Side-chain swaps in a minibinder against a DUF5666 domain protein

The target is a bacterial DUF5666 domain-containing protein.

Target sequence: MSIFALILIATFTLLEPNLSYADNTKEQRKLSVKELCLVPSTEKLKGKEVRVYGQVSSIGDKRRAFLGNRINQVVDIVLTPIKEDKTHPGCYVSCPVKVPGEVCQHVNGKLHCREITSPELKANLETISRLKGGETITVKGILKEIQIIPLHSIGGQSKYIANPILLECSILEIGK

Starting minibinder: MSELEKKVLEMFKEFPEEKQKEIIENFKSAYKQFEENGPPADEIDPQEHMLNTQLAILKEFAAQ

A model of the two together, with the target as the first chain:
């Protein structure tokens, strides 16, 4: 094997991991819901924590959700673009926000449950209790994917809805 | 009926019948896509996800 081939292999190996993290600074920048919905590739953001601001479109009831092998408590928050962001596809962000409550886990075929709380979880629940819908809020969560939902025959044009899915969500603040 | 279901129904009823037919076709298409691909994640409630998708479809029709 020539020395040039060894240099190329080493260079390629060292660069690939770093290139995949080149945009890591965006984890600290806030994205609008519009910006998240217009990102054409999820590969750069997939699996990363993102901070997103948008208008509250719906607030779910407290419910159980699976997070891996656990049953956790969440409230489904859905965000849409703020009024200032006018030109965008159909767009909404799904954000099940973690709240205090009973967490259950299967251990050796038996279900074990205990109450889980923290300052972050309490803050999430407190903030949710003040929401009525329409407020702008900022959330954080792990971007799992952006689903694309094709639409048919709306005004004779092909359109779509983008639906970013965030997991392990928390509310950072009311406002941008 | 949940508040989200009520919101979807109320918004749907405001459309003329011919638009309602177009909206229903899009609801069916979204449901079919959901069946084929499965839920987006275990943490996402399938019923609320479908209702929020339906609401988003209705908002696109309202923006015409």
């Amino acid at each position: 094997m020539s020395i040039f081939a060894l240099i190329l292999i080493a260079t390629f190996t060292l660069l690939e991991p770093n290139l995949s993290y080149a945009d890591n600074t965006k984890e600290q920048r806030k994205l609008s819901v519009k910006e998240l919905c217009l990102v054409p590739s999820t590969e750069k953001l997939k699996g990363k924590e993102v901070r997103v601001y948008g208008q509250v479109s719906s607030i779910g009831d407290k419910r159980r959700a699976f997070l891996g092998n656990r049953i956790n408590q969440v409230v489904d928050i859905v965000l849409t673009p703020i009024k200032e962001d006018k030109t965008h596809p159909g767009c909404y962000v799904s954000c099940p926000v973690k709240v205090p409550g009973e967490v259950c886990q299967h251990v050796n075929g038996k279900l074990h449950c205990r109450e889980i709380t923290s300052p972050e979880l309490k803050a999430n629940l407190e903030t949710i209790s003040r929401l009525k819908g329409g407020e702008t809020i900022t959330v954080k969560g792990i971007l799992k994917e952006i689903q694309i939902i094709p639409l048919h025959s709306i005004g004779g044009q092909s359109k779509y809805i983008a639906n970013p899915i965030l997991l392990e969500c928390s509310i950072l603040e009311i406002g941008k | 009926m949940s508040e989200l279901e009520k919101k979807v129904l109320e918004m749907f009823k405001e459309f003329p019948e011919e638009k309602q037919k177009e909206i229903i076709e899009n609801f069916k298409s979204a449901y079919k896509q959901f069946e084929e691909n499965g839920p987006p994640a275990d943490e996402i409630d399938p019923q609320e996800h479908m209702l929020n998708t339906q609401l988003a479809i209705l908002k696109e029709f309202a923006a015409q």

All structures and binding effects described here were computed, not measured.

Mutant 1. The paired swaps A41N and F61Y ranked far worse than the starting design. The binder's loop residue A41 had rested against target K144 and L167, and F61, in helix 3, against target I154. The mutant had no reliable docked structure, so the loss could not be traced to either swap.

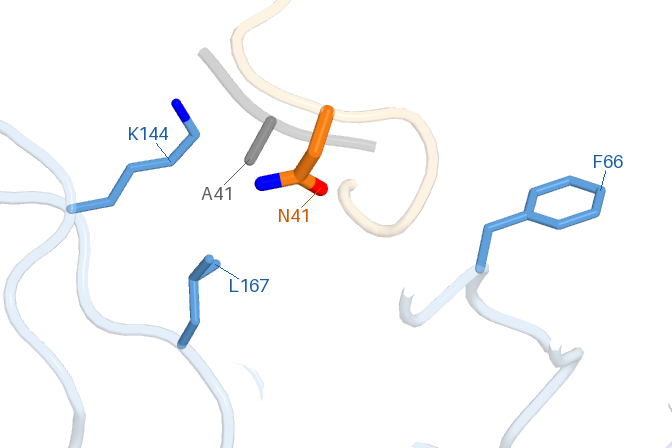
A41N overlaid on the earlier pose near target F66, K144 and L167, with the old side chain gray, the new one orange and target residues blue. Each close-up shows one of several predicted models, with close polar atoms joined by dashes; the text counts only contacts that most of the models share.

Mutant 2. E60D, in helix 3, was predicted to impair binding. The glutamate had lain against target G90, L151 and I161. Aspartate keeps the charge on a shorter chain, perhaps offering too little nonpolar surface to these neighbors, though the binder could not be placed with confidence.

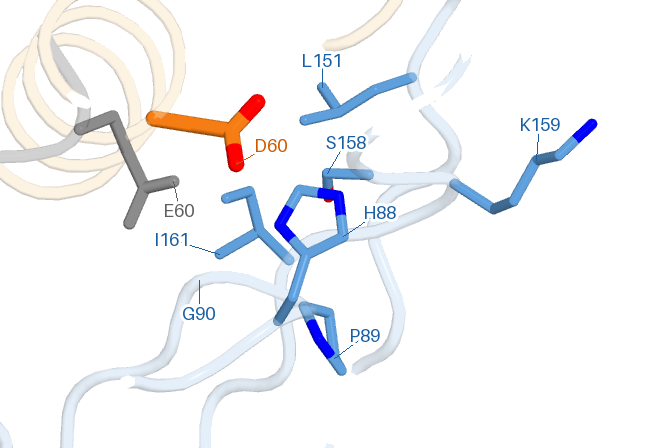
E60D near target G90, L151 and I161.

Mutant 3. With A30K, in helix 2, the binder was much less likely to bind, by the model. The alanine had only grazed target I149. A long, charged lysine may not fit beside that hydrophobic residue, but no dependable pose emerged to show it.

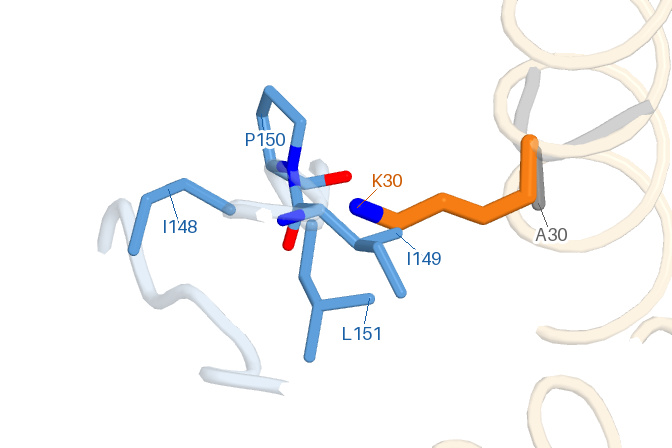
A30K overlaid on the earlier pose near target I148, I149, P150 and L151.

Mutant 4. F61Y alone ranked far better and became the current lead. Tyrosine packed against target I154 as phenylalanine had, and no hydrogen bond appeared for its hydroxyl, so local contacts did not explain the gain. In helix 2, binder S29 and F34 gained contact with target H152 and I149, and binder Q33 moved its hydrogen bond from the backbone of target I148 to that of P150. The result pointed to A41N as the liability in mutant 1.

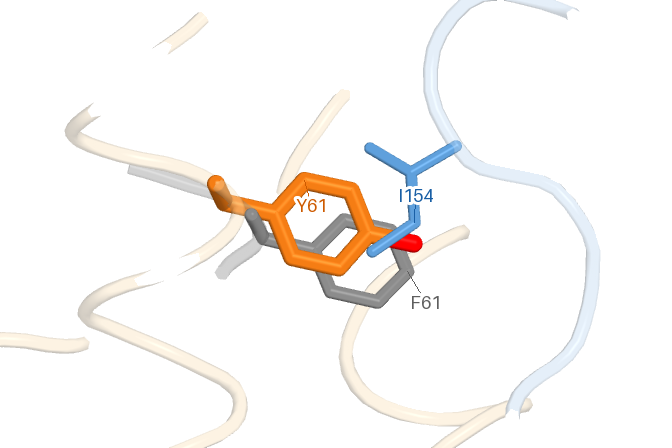
F61Y beside target I154.

Mutant 5. Together, N26F and H49L were expected to reduce affinity sharply. In helix 2, F26 spread across target residues L151 to I154 but lacked the asparagine's hydrogen bond to the H152 backbone. In helix 3, L49 lost the histidine's hydrogen bonds to target Y92 and Q147 and made little contact. The binder also shifted. Added hydrophobic surface apparently could not replace the polar anchors, although the two swaps were not separated.

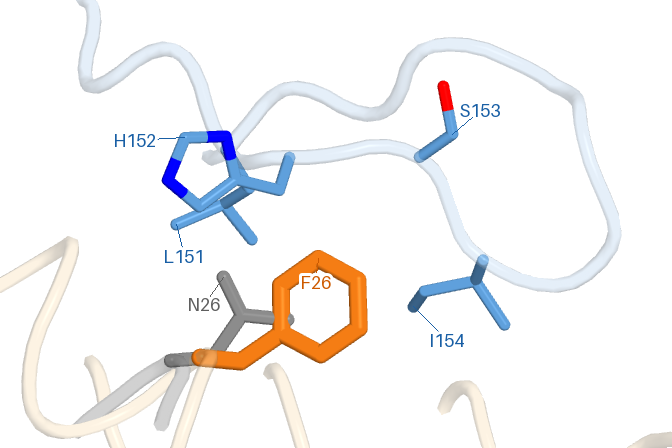
N26F beside target L151, H152, S153 and I154.

Mutant 6. S29Y with E60I was predicted to improve binding, and both swaps entered the current lead. In helix 2, S29 had touched only target H152, whereas the tyrosine ring covered P150, L151 and H152. Binder I60 gave up the glutamate's hydrogen bond to the target G90 backbone but packed against P89, G90, I154 and K159. Both swaps put more nonpolar surface against the target's loops, so either or both could have helped.

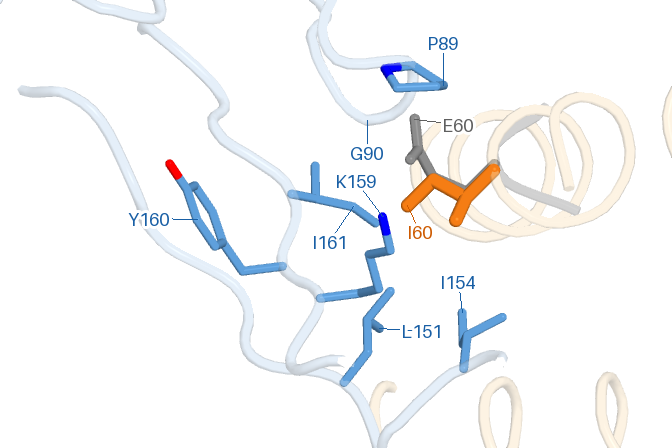
E60I among target P89, G90, I154 and K159.

Mutant 7. The reversion Y61F ranked worse than the current lead. The ring still met target I154, but binder I60 lost target P89 and I154, and binder N26 lost its packing with target L151. As in mutant 4, tyrosine was preferred, possibly through an indirect effect on how the helices sat.

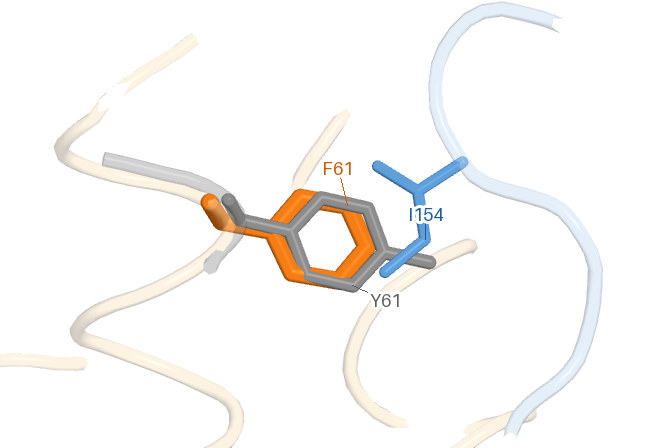
Y61F beside target I154.

Mutant 8. I60Q was expected to reduce affinity. Glutamine formed a hydrogen bond to the backbone of target Y160 and touched G90, K159 and I161, but left P89 and I154. This suggested that hydrophobic packing was worth more here than a hydrogen bond.

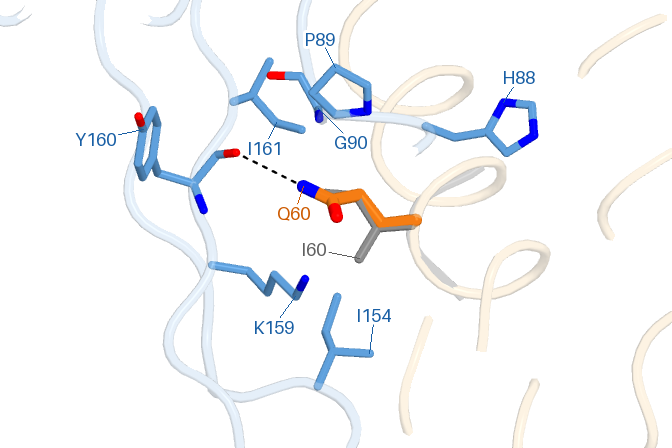
I60Q among target P89, G90, I154, K159, Y160 and I161.

Mutant 9. K59R, in helix 3, left predicted binding about the same, and the current lead stayed. The lysine had hardly reached the target, while arginine packed against target P89 and hydrogen-bonded to its backbone. Losses elsewhere, including the bond from binder H49 to target Y92, may have offset that gain.

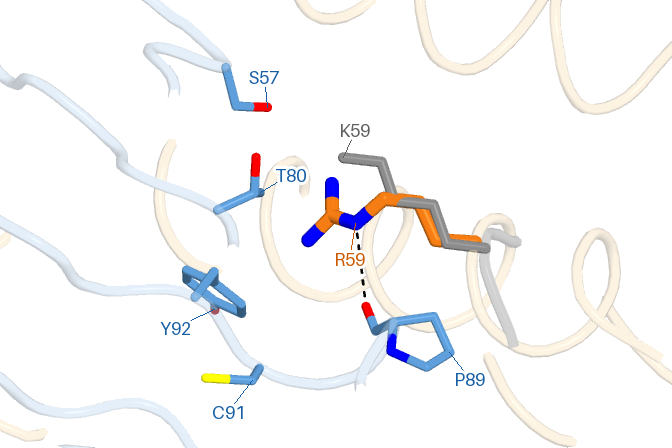
K59R near target S57, T80 and P89.

Mutant 10. I44D, in the binder's loop, was predicted to impair binding. Isoleucine had packed against target P96 and I165. In a shifted pose, aspartate instead touched target F66 and formed a salt bridge with R64, while binder P40 and A41 lost packing on target Q147 and K144. The new charge pair seemed a poor trade for a hydrophobic anchor.

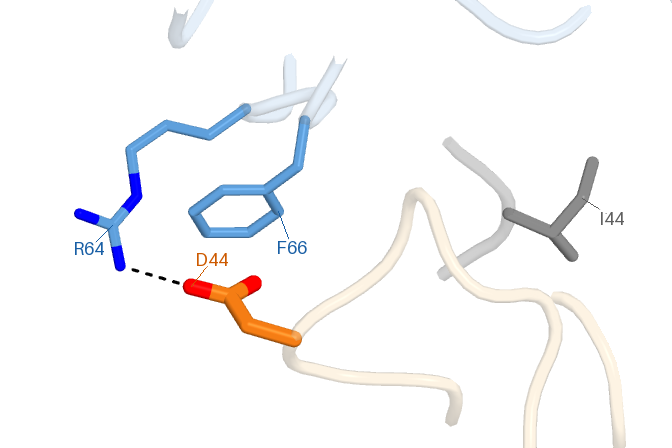
I44D near target R64 and F66, with the old binder overlaid on the new pose.

Mutant 11. The combination of Q33Y and T53V ranked far worse. In helix 2, Q33 had hydrogen-bonded to the target P150 backbone; the bulkier tyrosine bonded to the I148 backbone instead and packed against I149 and P150. In helix 3, V53 lacked the threonine's hydrogen bond to target Y92 and only brushed I149. This mutant alone could not show which change mattered.

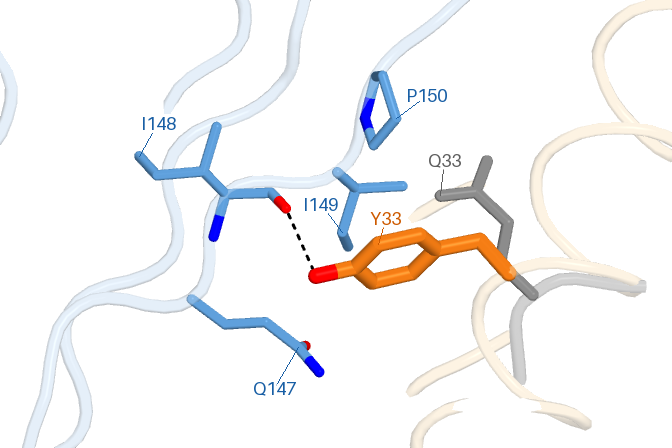
Q33Y beside target I148, I149 and P150.

Mutant 12. A41E made the binder less likely to bind, by the model. Alanine had packed against target K144, but glutamate scarcely touched it and formed no salt bridge, despite the opposite charges. Nearby, binder I44 lost target P96. Together with mutant 1, this suggested that the loop needed a small residue here.

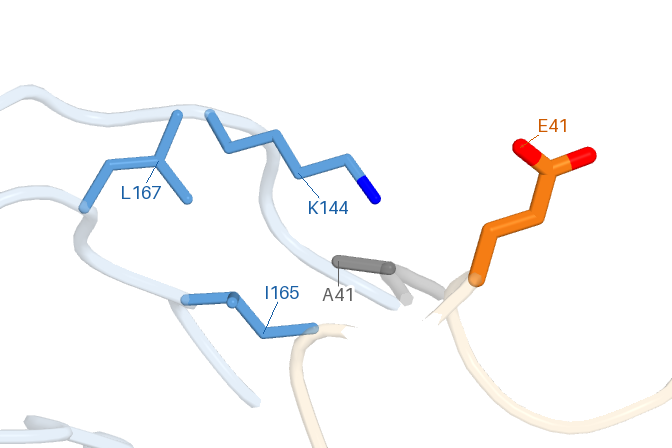
A41E near target K144, I165 and L167.

Mutant 13. T53V by itself ranked about level with the current lead and was not kept. Valine, similar in shape to threonine, retained the packing against target I149 without the hydrogen bond to Y92. That bond therefore looked dispensable, and Q33Y became the likelier cause of the drop in mutant 11.

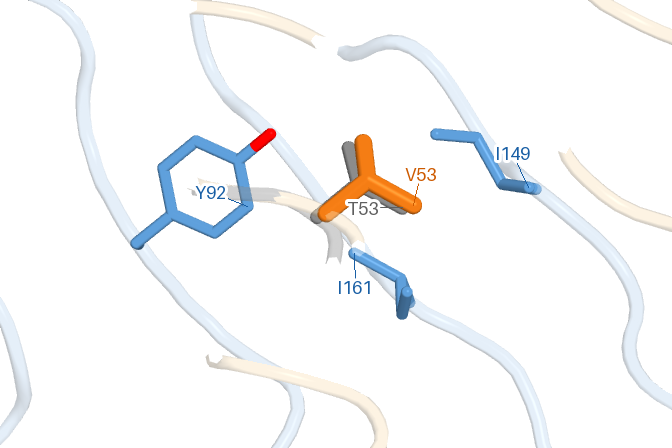
T53V near target Y92, I149 and I161.

Mutant 14. Q33L was predicted to impair binding severely. Leucine still packed against target P150 but could not hydrogen-bond to its backbone, and binder I60 lost target I154. Neither leucine nor tyrosine had preserved the P150 bond, which suggested that glutamine's reach and amide helped position helix 2.

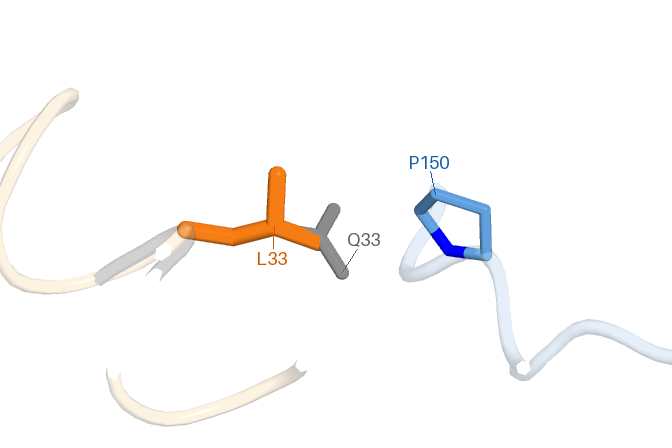
Q33L beside target P150, with the old binder overlaid on the new pose.

Mutant 15. A large loss of affinity was expected from E43K with Y61L. In the loop, K43 kept the bond from its backbone to target R63 and its packing on L167, but lost L67 and brought a positive charge near that arginine. Binder L61 still touched target I154, without an aromatic ring. Binder Q33 also lost its bond to target P150. Either swap could have been responsible.

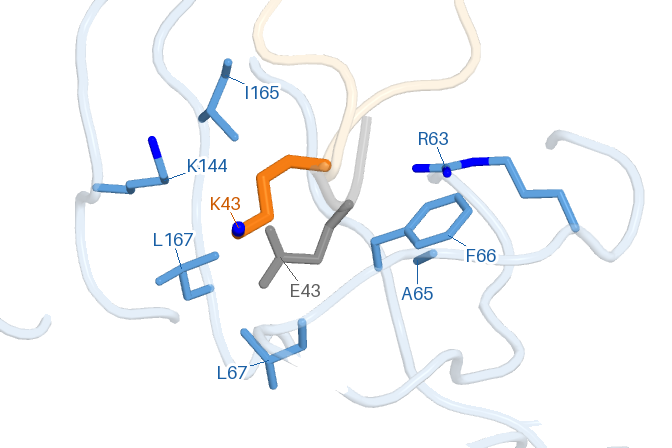
E43K near target R63, L67 and L167.

Mutant 16. D45Q and L55N together ranked far worse. The loop residue D45 had lain against target R63, where a negative charge was plausibly useful. L55, in helix 3, had only skimmed target S57 and may have mattered more to the binder's own fold. With no trustworthy pose, both explanations remained tentative.

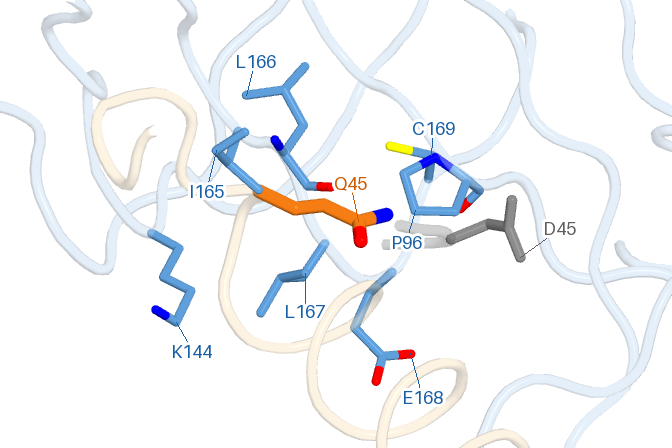
D45Q overlaid on the earlier pose, with target P96, K144, I165 and L167 among the residues drawn.

Mutant 17. Carrying I44A and T53E, the binder was far less likely to bind, by the model. Alanine removed most of the side chain that had met target P96 and I165, and glutamate introduced a charge where threonine had met target Y92 and I149. Both were plausible costs, but the docking was too uncertain to tell them apart.

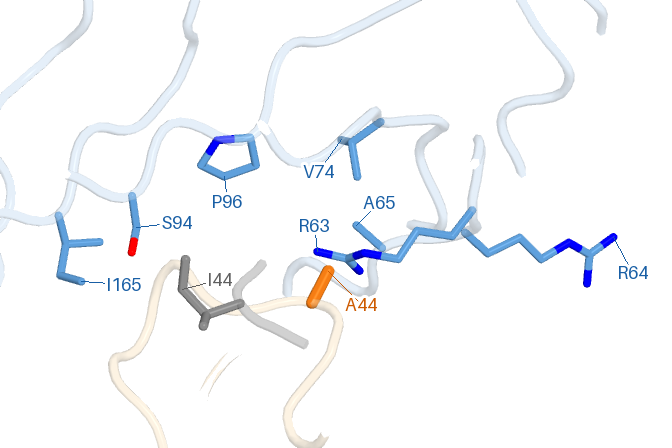
I44A overlaid on the earlier pose near target S94, P96 and I165.

Mutant 18. Y29E was predicted to impair binding. Glutamate kept only the contact with target H152, much like the original serine, and gave up P150 and L151. This supported the idea that the ring's broad packing contributed to the current lead.

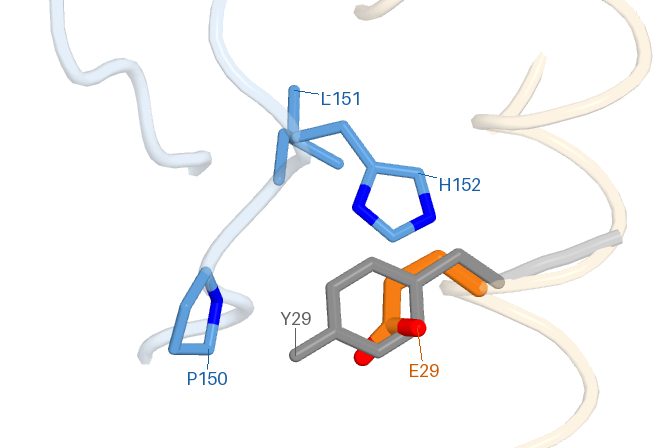
Y29E beside target P150, L151 and H152.

Mutant 19. The loop swaps A41E and I44E ranked worse. Binder E41 left target K144 and made only faint contact with F66. Binder E44 exchanged packing on target P96 and I165 for a hydrogen bond to S94, and sat close to the like charge of D76. Repulsion and lost packing probably contributed, though A41E had already ranked worse by itself.

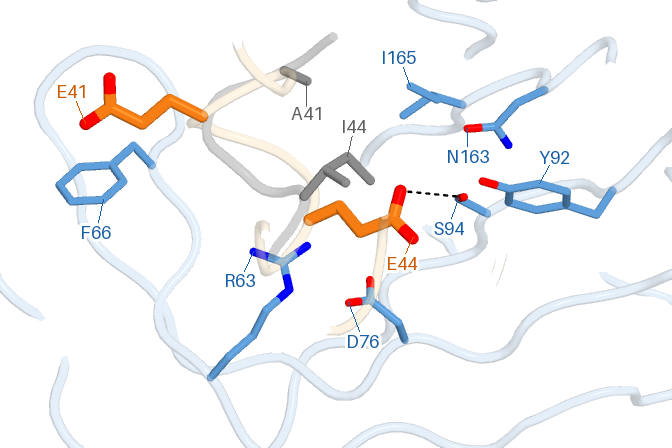
I44E and A41E near target F66, D76, S94 and I165.

The best design overall was mutant 6, carrying S29Y, E60I and F61Y. It ranked far better than the start, and its interface was predicted with confidence.

Final minibinder: MSELEKKVLEMFKEFPEEKQKEIIENFKYAYKQFEENGPPADEIDPQEHMLNTQLAILKIYAAQ

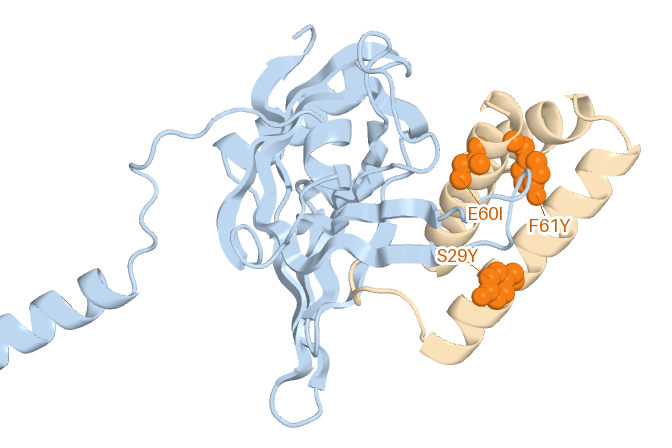
The final complex, with the target pale blue, the binder pale orange and side chains that differ from the start as orange spheres.

Against this target, the predictions favored broad packing on the stretch from P150 to I154 and on the P89–G90 loop: tyrosine at binder positions 29 and 61, and hydrophobic isoleucine at 60. They also favored glutamine at binder 33, bonded to the target P150 backbone, and, in the binder's loop, a small alanine at 41 and isoleucine at 44 against target P96 and I165. Binder position 53 tolerated threonine or valine, and 59 lysine or arginine. The case for keeping the binder's polar N26 and H49, acidic E43 and D45, and nonpolar L55 was less certain, because they changed only in pairs.

The predictions disfavored lysine at binder 30, leucine or tyrosine at 33, and acidic side chains at 29, 41, 44 and 60. A new hydrogen bond or salt bridge generally did not make up for lost hydrophobic packing in the modelled complexes.